Designing an antibody against MoaD

The target is MoaD from Cytophaga, the small sulfur-carrying subunit of molybdopterin synthase.

Target sequence: MKVHVFAALKDVMPAALELNATDIRTIRELKETLLLTYPDAVTLLNACRFSSEKEILPLEKEITDYENIFVIPPSSGG

Starting antibody Fv, heavy and light chains: VH: EVQLVQSGAEVKKPGESLRISCKGSGYTSNYEYIEWVRQMPGKGLEWMGDIFPFFSDITYSPSFQGHVTISADKSISTAYLQWSSLKASDTAMYYCAREDSSGSNSFAYWGQGTLVTVSS VL: DIVMTQTPLSLPVTPGEPASISCKSSQSLLDPRLGNNYLTWYLQKPGQSPQLLIYWASKRASGVPDRFSGSGSGTDFTLKISRVEAEDVGVYYCQNTAKSPLTFGQGTKLEIK

Here is the predicted structure of the unmutated complex.
Amino acid sequence: MKVHVFAALKDVMPAALELNATDIRTIRELKETLLLTYPDAVTLLNACRFSSEKEILPLEKEITDYENIFVIPPSSGG
Amino acid sequence: EVQLVQSGAEVKKPGESLRISCKGSGYTSNYEYIEWVRQMPGKGLEWMGDIFPFFSDITYSPSFQGHVTISADKSISTAYLQWSSLKASDTAMYYCAREDSSGSNSFAYWGQGTLVTVSS
Amino acid sequence: DIVMTQTPLSLPVTPGEPASISCKSSQSLLDPRLGNNYLTWYLQKPGQSPQLLIYWASKRASGVPDRFSGSGSGTDFTLKISRVEAEDVGVYYCQNTAKSPLTFGQGTKLEIK
């Protein structure tokens, strides 16, 4: 599973991450993993939405079959 | 196979505007950044910024913020680099590059470069 | 910004001999959870665009001969060529791919003497 981050997140973490999905089953678990891994990104990550190519994903969404997850901060205009 | 084809060489005067292009083909994924890199004559590589065309997410190097505009038209797989008012110090080779799907953020594919000459 | 420092800046080599290039970053490029080092090496041959050589500090890109190897972790990285060939002439760059801005080292010019 490839995780893409945008905007100011790229200043404090890698723009793309290859994550093993076997122990990350939901968006909530993904978010918790990112919060633990990137402490300088905590404020931004807590404000982010998580998306597939098609839709915004709720925290309880199971993601084991997703190839790409997009982490979108609140001001991703430019 | 992935290819990046850049627009041709430009000879300009200070104060003129310019937009150069980078057209991609052969992608297996549409979820990769397009990067812009400057190389001044006889100098090293400088990262200028990038764009994620799917979301129009643009990041500039602080050295280039406000000096250039990065954009894209995803309907024709093309990224752009633009100046509103060129300076002689903008004389350089400009490369576009694309990351691959490895997740390493490495620039796996490079355009042939666009030479921009700005002479007073 | 992460500053990337390469040494040496000029590297004259006799064909068939080994070469070694150092790259040091001002901040760690190691992802502490994933274990990947976000450090990339490129070669720019004379008159050509740069080409990807090594990614994740040690993984060879497709088509890169196995005489090229990358090593190191955190802030200290090394590119080695076990036996230099004439086609290896050019400028070698390391790059931070961990955080924006995605800064390059100054380049190391490898020449045949």
């Amino acid at each position: 599973m490839k995780v893409h981050v945008f905007a100011a997140l790229k200043d404090v973490m890698p723009a793309a991450l290859e994550l093993n999905a076997t122990d990350i089953r939901t968006i909530r678990e993904l978010k918790e993993t990112l919060l633990l891994t990137y402490p300088d990104a905590v404020t931004l990550l807590n404000a982010c939405r998580f998306s597939s190519e098609k839709e915004i994903l709720p925290l309880e969404k199971e993601i084991t079959d997703y190839e790409n997850i997009f982490v979108i901060p609140p001001s991703s205009g430019g | 196979e992935v290819q990046l084809v850049q627009s041709g060489a430009e000879v300009k005067k200070p104060g003129e505007s310019l937009r150069i292009s980078c057209k991609g083909s052969g992608y297996t994924s549409n979820y990769e950044y397009i990067e812009w890199v400057r190389q001044m004559p006889g100098k090293g590589l400088e990262w200028m910024g990038d764009i994620f065309p799917f979301f129009s997410d643009i990041t500039y190097s602080p050295s280039f913020q406000g000096h250039v505009t990065i954009s894209a038209d995803k309907s024709i797989s093309t990224a752009y680099l633009q100046w509103s008012s060129l300076k002689a110090s903008d004389t350089a080779m400009y490369y576009c590059a694309r990351e691959d799907s490895s997740g390493s953020n490495s620039f796996a594919y490079w355009g042939q470069g666009t030479l921009v000459t700005v002479s007073s | 910004d992460i500053v990337m420092t390469q040494t040496p800046l000029s590297l004259p080599v006799t064909p068939g001999e080994p070469a070694s290039i150092s790259c040091k970053s001002s901040q760690s490029l190691l992802d502490p959870r994933l274990g990947n080092n976000y450090l990339t090496w490129y070669l720019q041959k004379p008159g050509q665009s740069p080409q990807l050589l090594i990614y994740w500090a040690s993984k060879r890109a497709s088509g890169v001969p196995d005489r090229f190897s990358g090593s190191g972790s955190g802030t200290d990285f090394t590119l080695k060529i076990s036996r230099v060939e004439a086609e290896d002439v050019g400028v070698y760059y390391c790059q931070n791919t961990a955080k924006s801005p995605l800064t390059f080292g100054q380049g190391t010019k490898l020449e045949i003497k």

The site spans target strands carrying K2, H4, F6, A16, L17, L19, F70 and I72, helical residues including K10 and T37, and loop residues including P14 and P73. Antibody residues are always marked heavy or light, and numbering runs sequentially along each chain, without an antibody numbering scheme.

Every structure and every effect on binding described here comes from computation, with nothing measured. Each design modifies the working design, the best so far, and is compared with it.

1. Heavy D57 touches target F6, hydrogen-bonds to the A7 backbone and forms a salt bridge with K10. If the starting antibody acquires heavy D57→M, which way does predicted binding move? Upward, and this becomes the working design. Methionine gives up the polar bonds and lies against target F6 and P73, suggesting that this patch favors a long, nonpolar side chain.

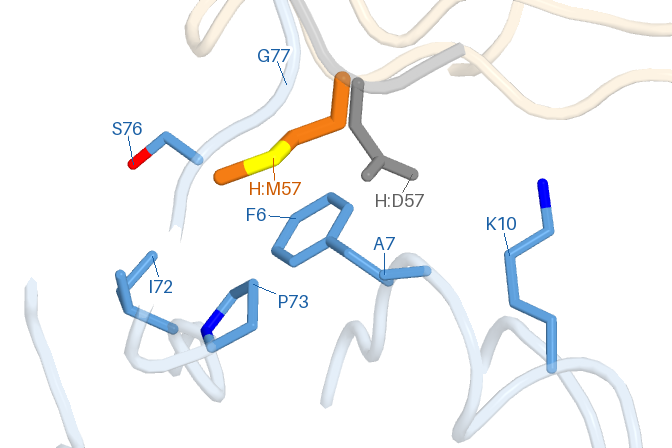
Heavy D57→M near target F6, A7, K10 and P73, with the old side chain gray, the new one orange and target residues blue. Here and below, any dashes link polar atoms that lie close in one sampled model; a bond that most other predictions lack is treated as absent in the text.

2. Heavy F52 rests against target H4, F6 and F70. Is heavy F52→Y a downgrade? Yes, a predicted downgrade, so it is dropped. Tyrosine keeps the same neighbors, so contacts do not explain the loss, though burying its hydroxyl may be costly.

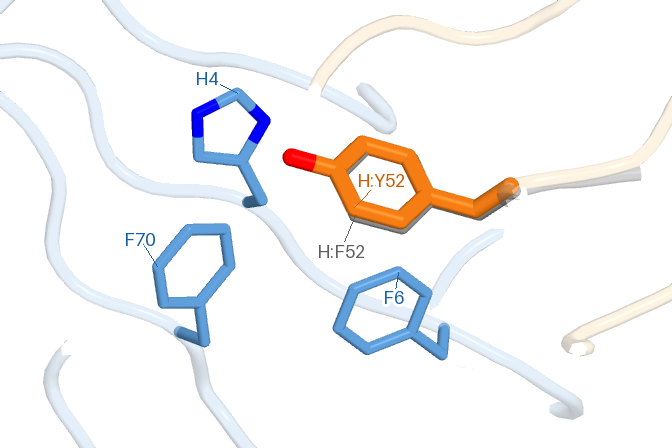
Heavy F52→Y beside target H4, F6 and F70.

3. Light Y38 lies against target P14, while heavy F52 meets H4, F6 and F70. Is light Y38→D with heavy F52→Y harmful or helpful? Very harmful, by prediction, and neither stays. Heavy Y52 keeps its neighbors, but aspartate only grazes P14, and contacts elsewhere shift. The drop exceeds that of heavy F52→Y alone, suggesting that the ring over P14 matters.

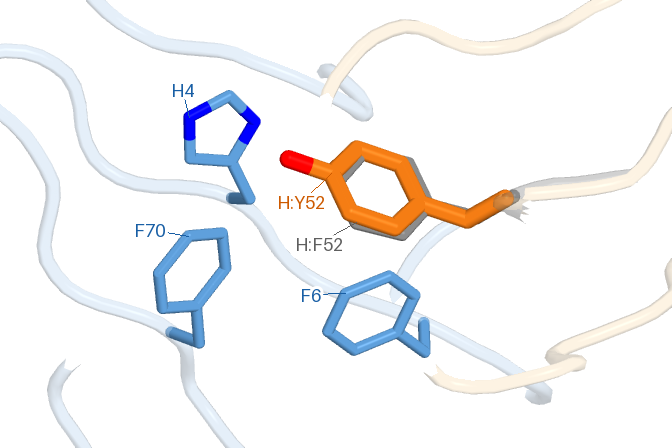
Heavy F52→Y among target H4, F6 and F70.

4. Light K99 touches target D11 and V12. Would light K99→F make the antibody better? Probably not; predicted binding looks unchanged, and lysine stays. The ring also reaches target M13, to no evident benefit.

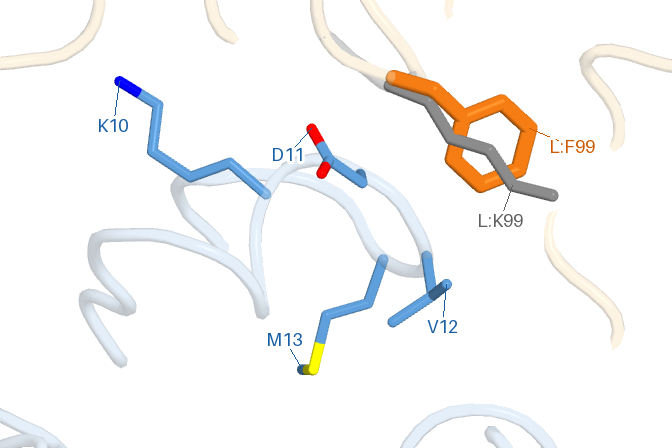
Light K99→F near target D11, V12 and M13.

5. Heavy S101 only brushes target K2 and E18. Does heavy S101→P leave the target bound more firmly? No, about as firmly in the model, so serine remains. The backbone at this position gains a hydrogen bond to K2, which seems to add little.

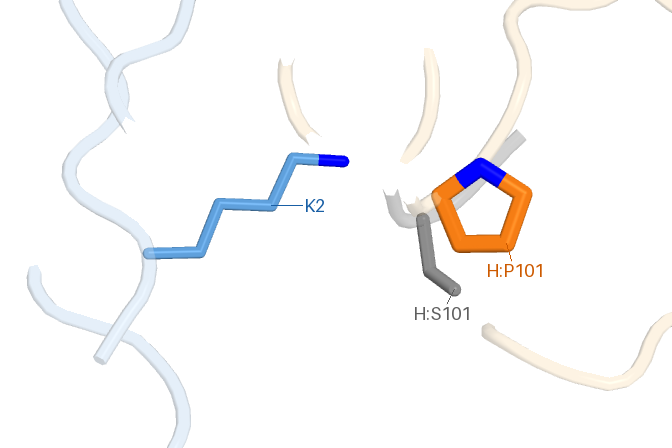
Heavy S101→P beside target K2.

6. Heavy M57 contacts target F6 and P73. Where would heavy M57→V move predicted binding? Sharply downward, so methionine stays. Valine still touches F6 but loses P73. Being nonpolar is apparently not enough, and this short, branched side chain probably lacks the reach.

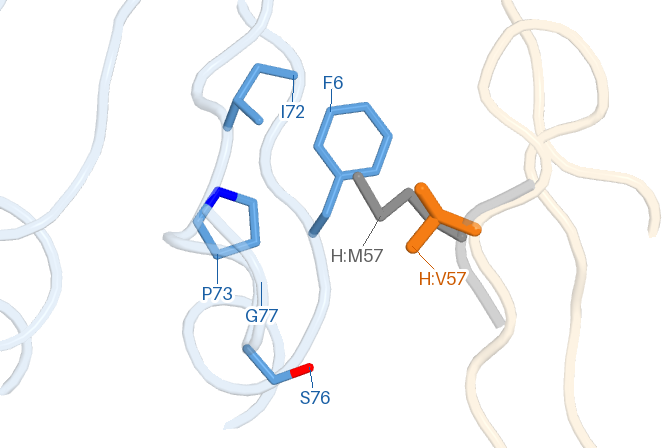
Heavy M57→V near target F6, I72 and P73.

7. Light Y38 covers target P14. Should light Y38→V count as a downgrade? Yes, a large predicted one, and it is discarded. The variant cannot be placed reliably on the target, so its contacts are unknown. As with aspartate, losing the broad ring against proline is a plausible cause.

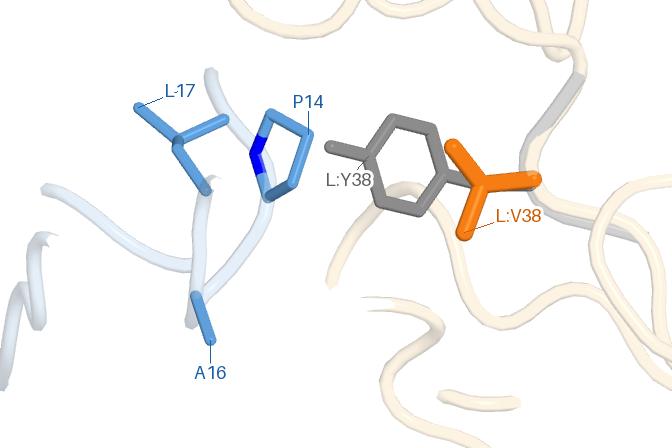
Light Y38→V, laid onto the earlier design's pose, near target P14, A16 and L17.

8. Light R33 leans on target T33 and T37. Does light R33→L hurt or help? It is predicted to help, and it joins the working design. Leucine keeps T37 and trades T33 for target L17 and L19. Those nonpolar neighbors probably suit it better than they suit a charged arginine.

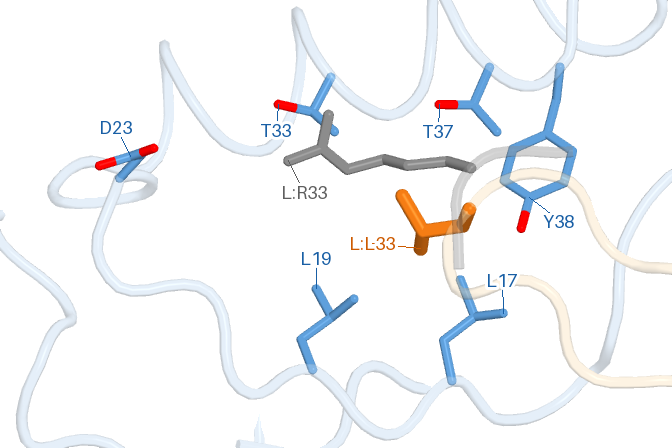
Light R33→L among target L17, L19, T33 and T37.

9. Heavy E99 makes no lasting target contact, while light S100 touches target K10 and shares a backbone-to-backbone hydrogen bond with it. Would heavy E99→G with light S100→N improve the antibody? Probably, yes; predicted binding rises, and both carry forward. Glycine makes no lasting contact either, asparagine keeps serine's interactions, and heavy T59 now touches target A7. The contacts offer little explanation, and neither substitution can be credited alone.

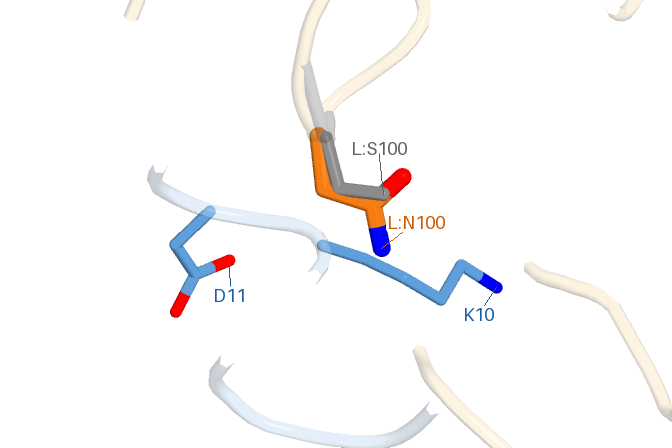
Light S100→N beside target K10 and D11.

10. Heavy F55 sits against target F6, F70 and I72, and heavy M57 against F6 and P73. Do heavy F55→M and M57→W together hold the target more firmly? No, far less firmly in the model, so both are dropped. Heavy M55 keeps only F70. Tryptophan spreads over target H4, V5, F6, V71 and I72 but leaves P73, while heavy Y33 and F52 lose F6. The pair seems to disrupt packing around F6, though either substitution could be responsible.

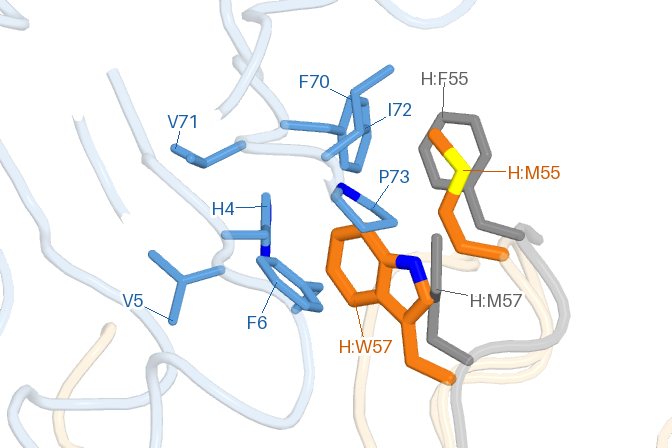
Heavy F55→M and M57→W around target H4, F6, F70, I72 and P73.

11. Light P32 rests on target T37. If the working design acquires light P32→L, which way does predicted binding go? Probably nowhere, and proline stays. Leucine only skims T37, suggesting that this contact contributes little.

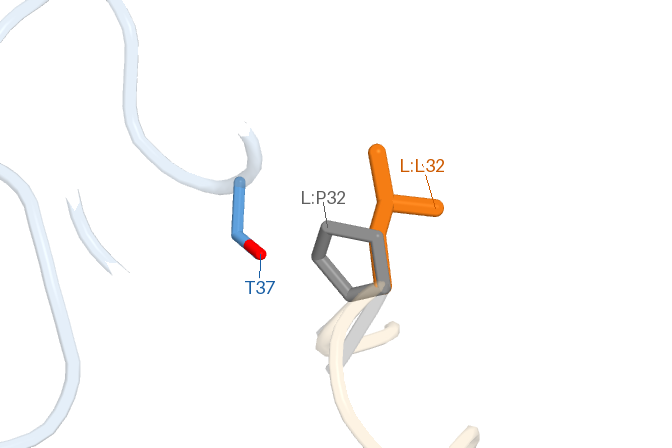
Light P32→L beside target T37.

12. Heavy Y33 touches target F6, K10 and A15 and hydrogen-bonds to the V5 backbone. Is heavy Y33→F a step down? No, the prediction is essentially a lateral move, and tyrosine remains. Phenylalanine loses the hydrogen bond but keeps the packing, so the ring probably matters more than the hydroxyl.

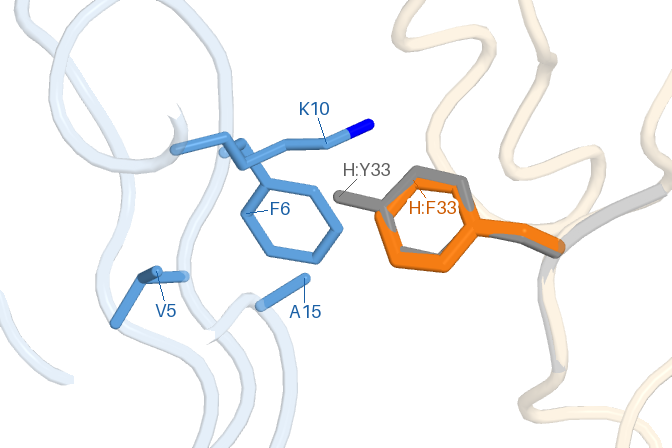
Heavy Y33→F among target V5, F6, K10 and A15.

13. Light N100 lies against target K10, their backbones hydrogen-bonded. Is light N100→H harmful or helpful? Harmful, by prediction, so asparagine stays. Histidine keeps both interactions, while heavy Y33 gains a hydrogen bond to K10 and heavy T59 loses target A7. The bulkier ring may disturb its neighbors, but the contacts give no clear cause.

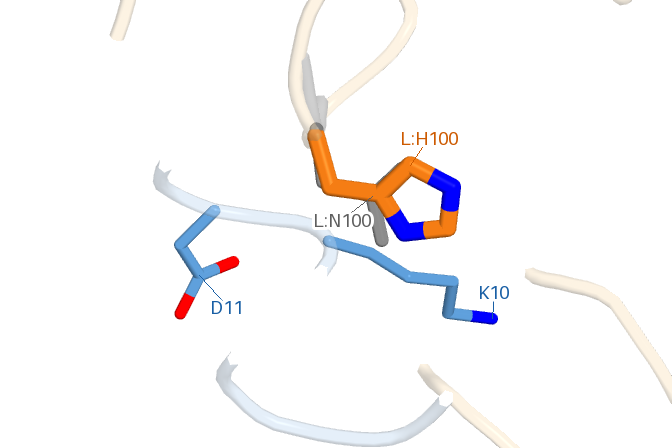
Light N100→H beside target K10 and D11.

14. Heavy N105 touches target A15 and A16 and hydrogen-bonds to the A16 backbone. Would heavy N105→E make a better binder? Probably not; computed binding is about level, and it is not adopted. Glutamate makes the same contacts, so either polar side chain seems to serve.

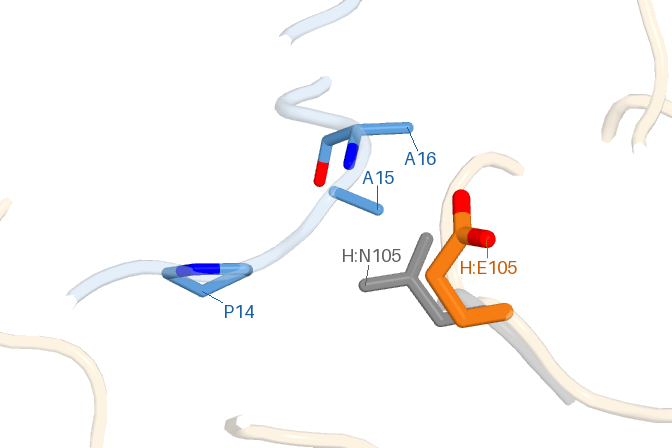
Heavy N105→E near target P14, A15 and A16.

15. Heavy D50 forms a salt bridge with target K10, and heavy F52 meets H4, F6 and F70. Does heavy D50→A with heavy F52→Y grip the target more firmly? No, the predicted grip is much weaker, and neither is kept. Alanine hardly reaches K10, while tyrosine keeps its packing and adds a hydrogen bond to H4. The lost salt bridge probably compounds the cost of tyrosine seen earlier, although heavy D50→A is not tested alone.

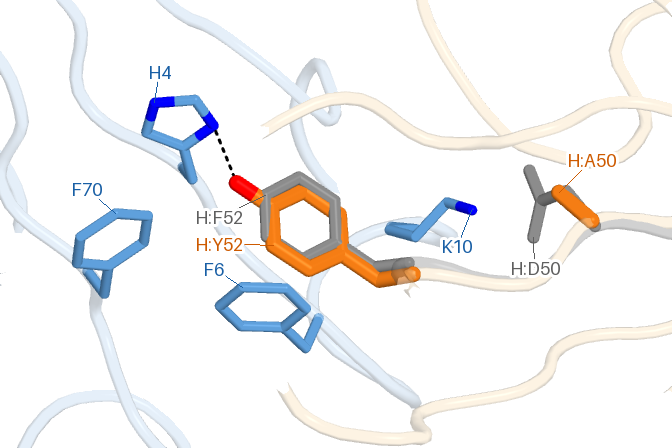
Heavy D50→A and F52→Y near target H4, F6, K10 and F70.

16. Heavy S101 sits at the fringe of target K2 and E18. Which way would heavy S101→N move predicted binding? It stays about flat, so serine is retained. Asparagine hydrogen-bonds to K2 through both backbone and side chain. As with proline, the new bonding may merely replace bonds to water.

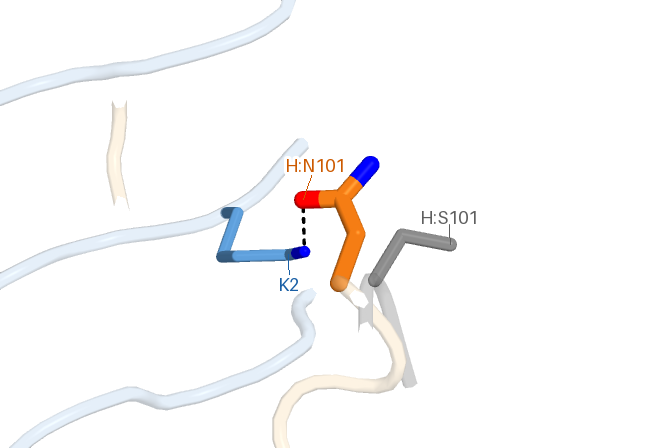
Heavy S101→N beside target K2.

17. The ring of heavy F52 spans target H4, F6 and F70. Is heavy F52→T a downgrade? Yes, a steep one in the model, and it is set aside. Threonine reaches only F6, and heavy F54 loses target E53. A small polar residue probably leaves this space underfilled.

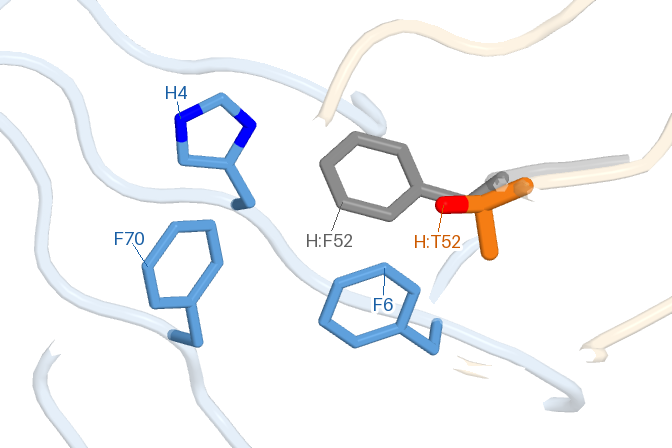
Heavy F52→T near target H4, F6 and F70.

18. With heavy F52 still against target H4, F6 and F70, does heavy F52→V hurt or help? It is predicted to hurt badly, so phenylalanine stays. Valine also touches only F6. Since it is nonpolar and fares like threonine, the missing ring is the likelier problem for both.

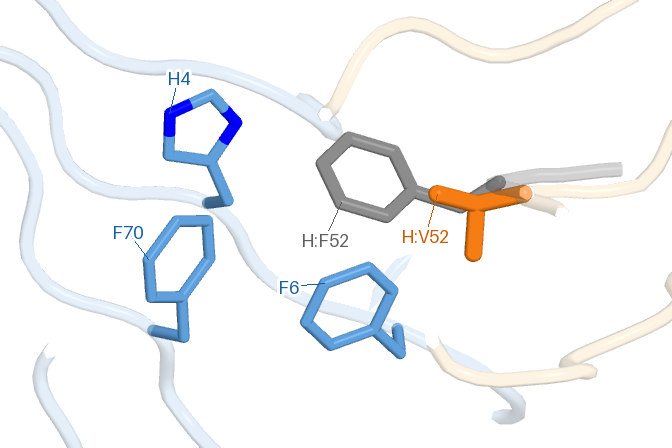
Heavy F52→V near target H4, F6 and F70.

The best overall is design 9, which carries heavy D57→M and E99→G with light R33→L and S100→N. It is predicted to bind far better than the starting antibody, and its interface is modelled with confidence.

Final sequence: VH: EVQLVQSGAEVKKPGESLRISCKGSGYTSNYEYIEWVRQMPGKGLEWMGDIFPFFSMITYSPSFQGHVTISADKSISTAYLQWSSLKASDTAMYYCARGDSSGSNSFAYWGQGTLVTVSS VL: DIVMTQTPLSLPVTPGEPASISCKSSQSLLDPLLGNNYLTWYLQKPGQSPQLLIYWASKRASGVPDRFSGSGSGTDFTLKISRVEAEDVGVYYCQNTAKNPLTFGQGTKLEIK

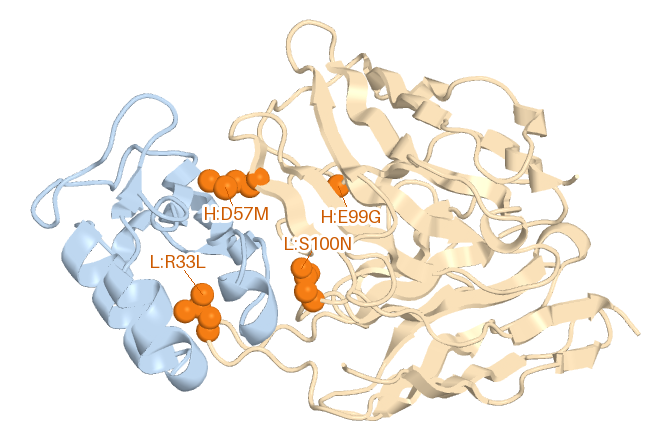
The whole final complex, with the target pale blue, the antibody pale orange and side chains that differ from the start as orange spheres.

The predictions favor close nonpolar packing around target F6, F70 and P73, with phenylalanine at heavy 52, a long, flexible methionine at heavy 57 and an aromatic ring at heavy 33. They also favor tyrosine at light 38 against target P14, and leucine at light 33 against target L17 and L19. On evidence from paired substitutions, they support keeping heavy F55, the heavy D50 salt bridge to target K10, and heavy G99 together with light N100.

The substitutions tried at heavy 101 and 105 and light 32 and 99 make little predicted difference, even when they add contacts. The changes to avoid are shrinking heavy 52, heavy 57 or light 38, adding a hydroxyl to the ring of heavy 52, and placing histidine at light 100.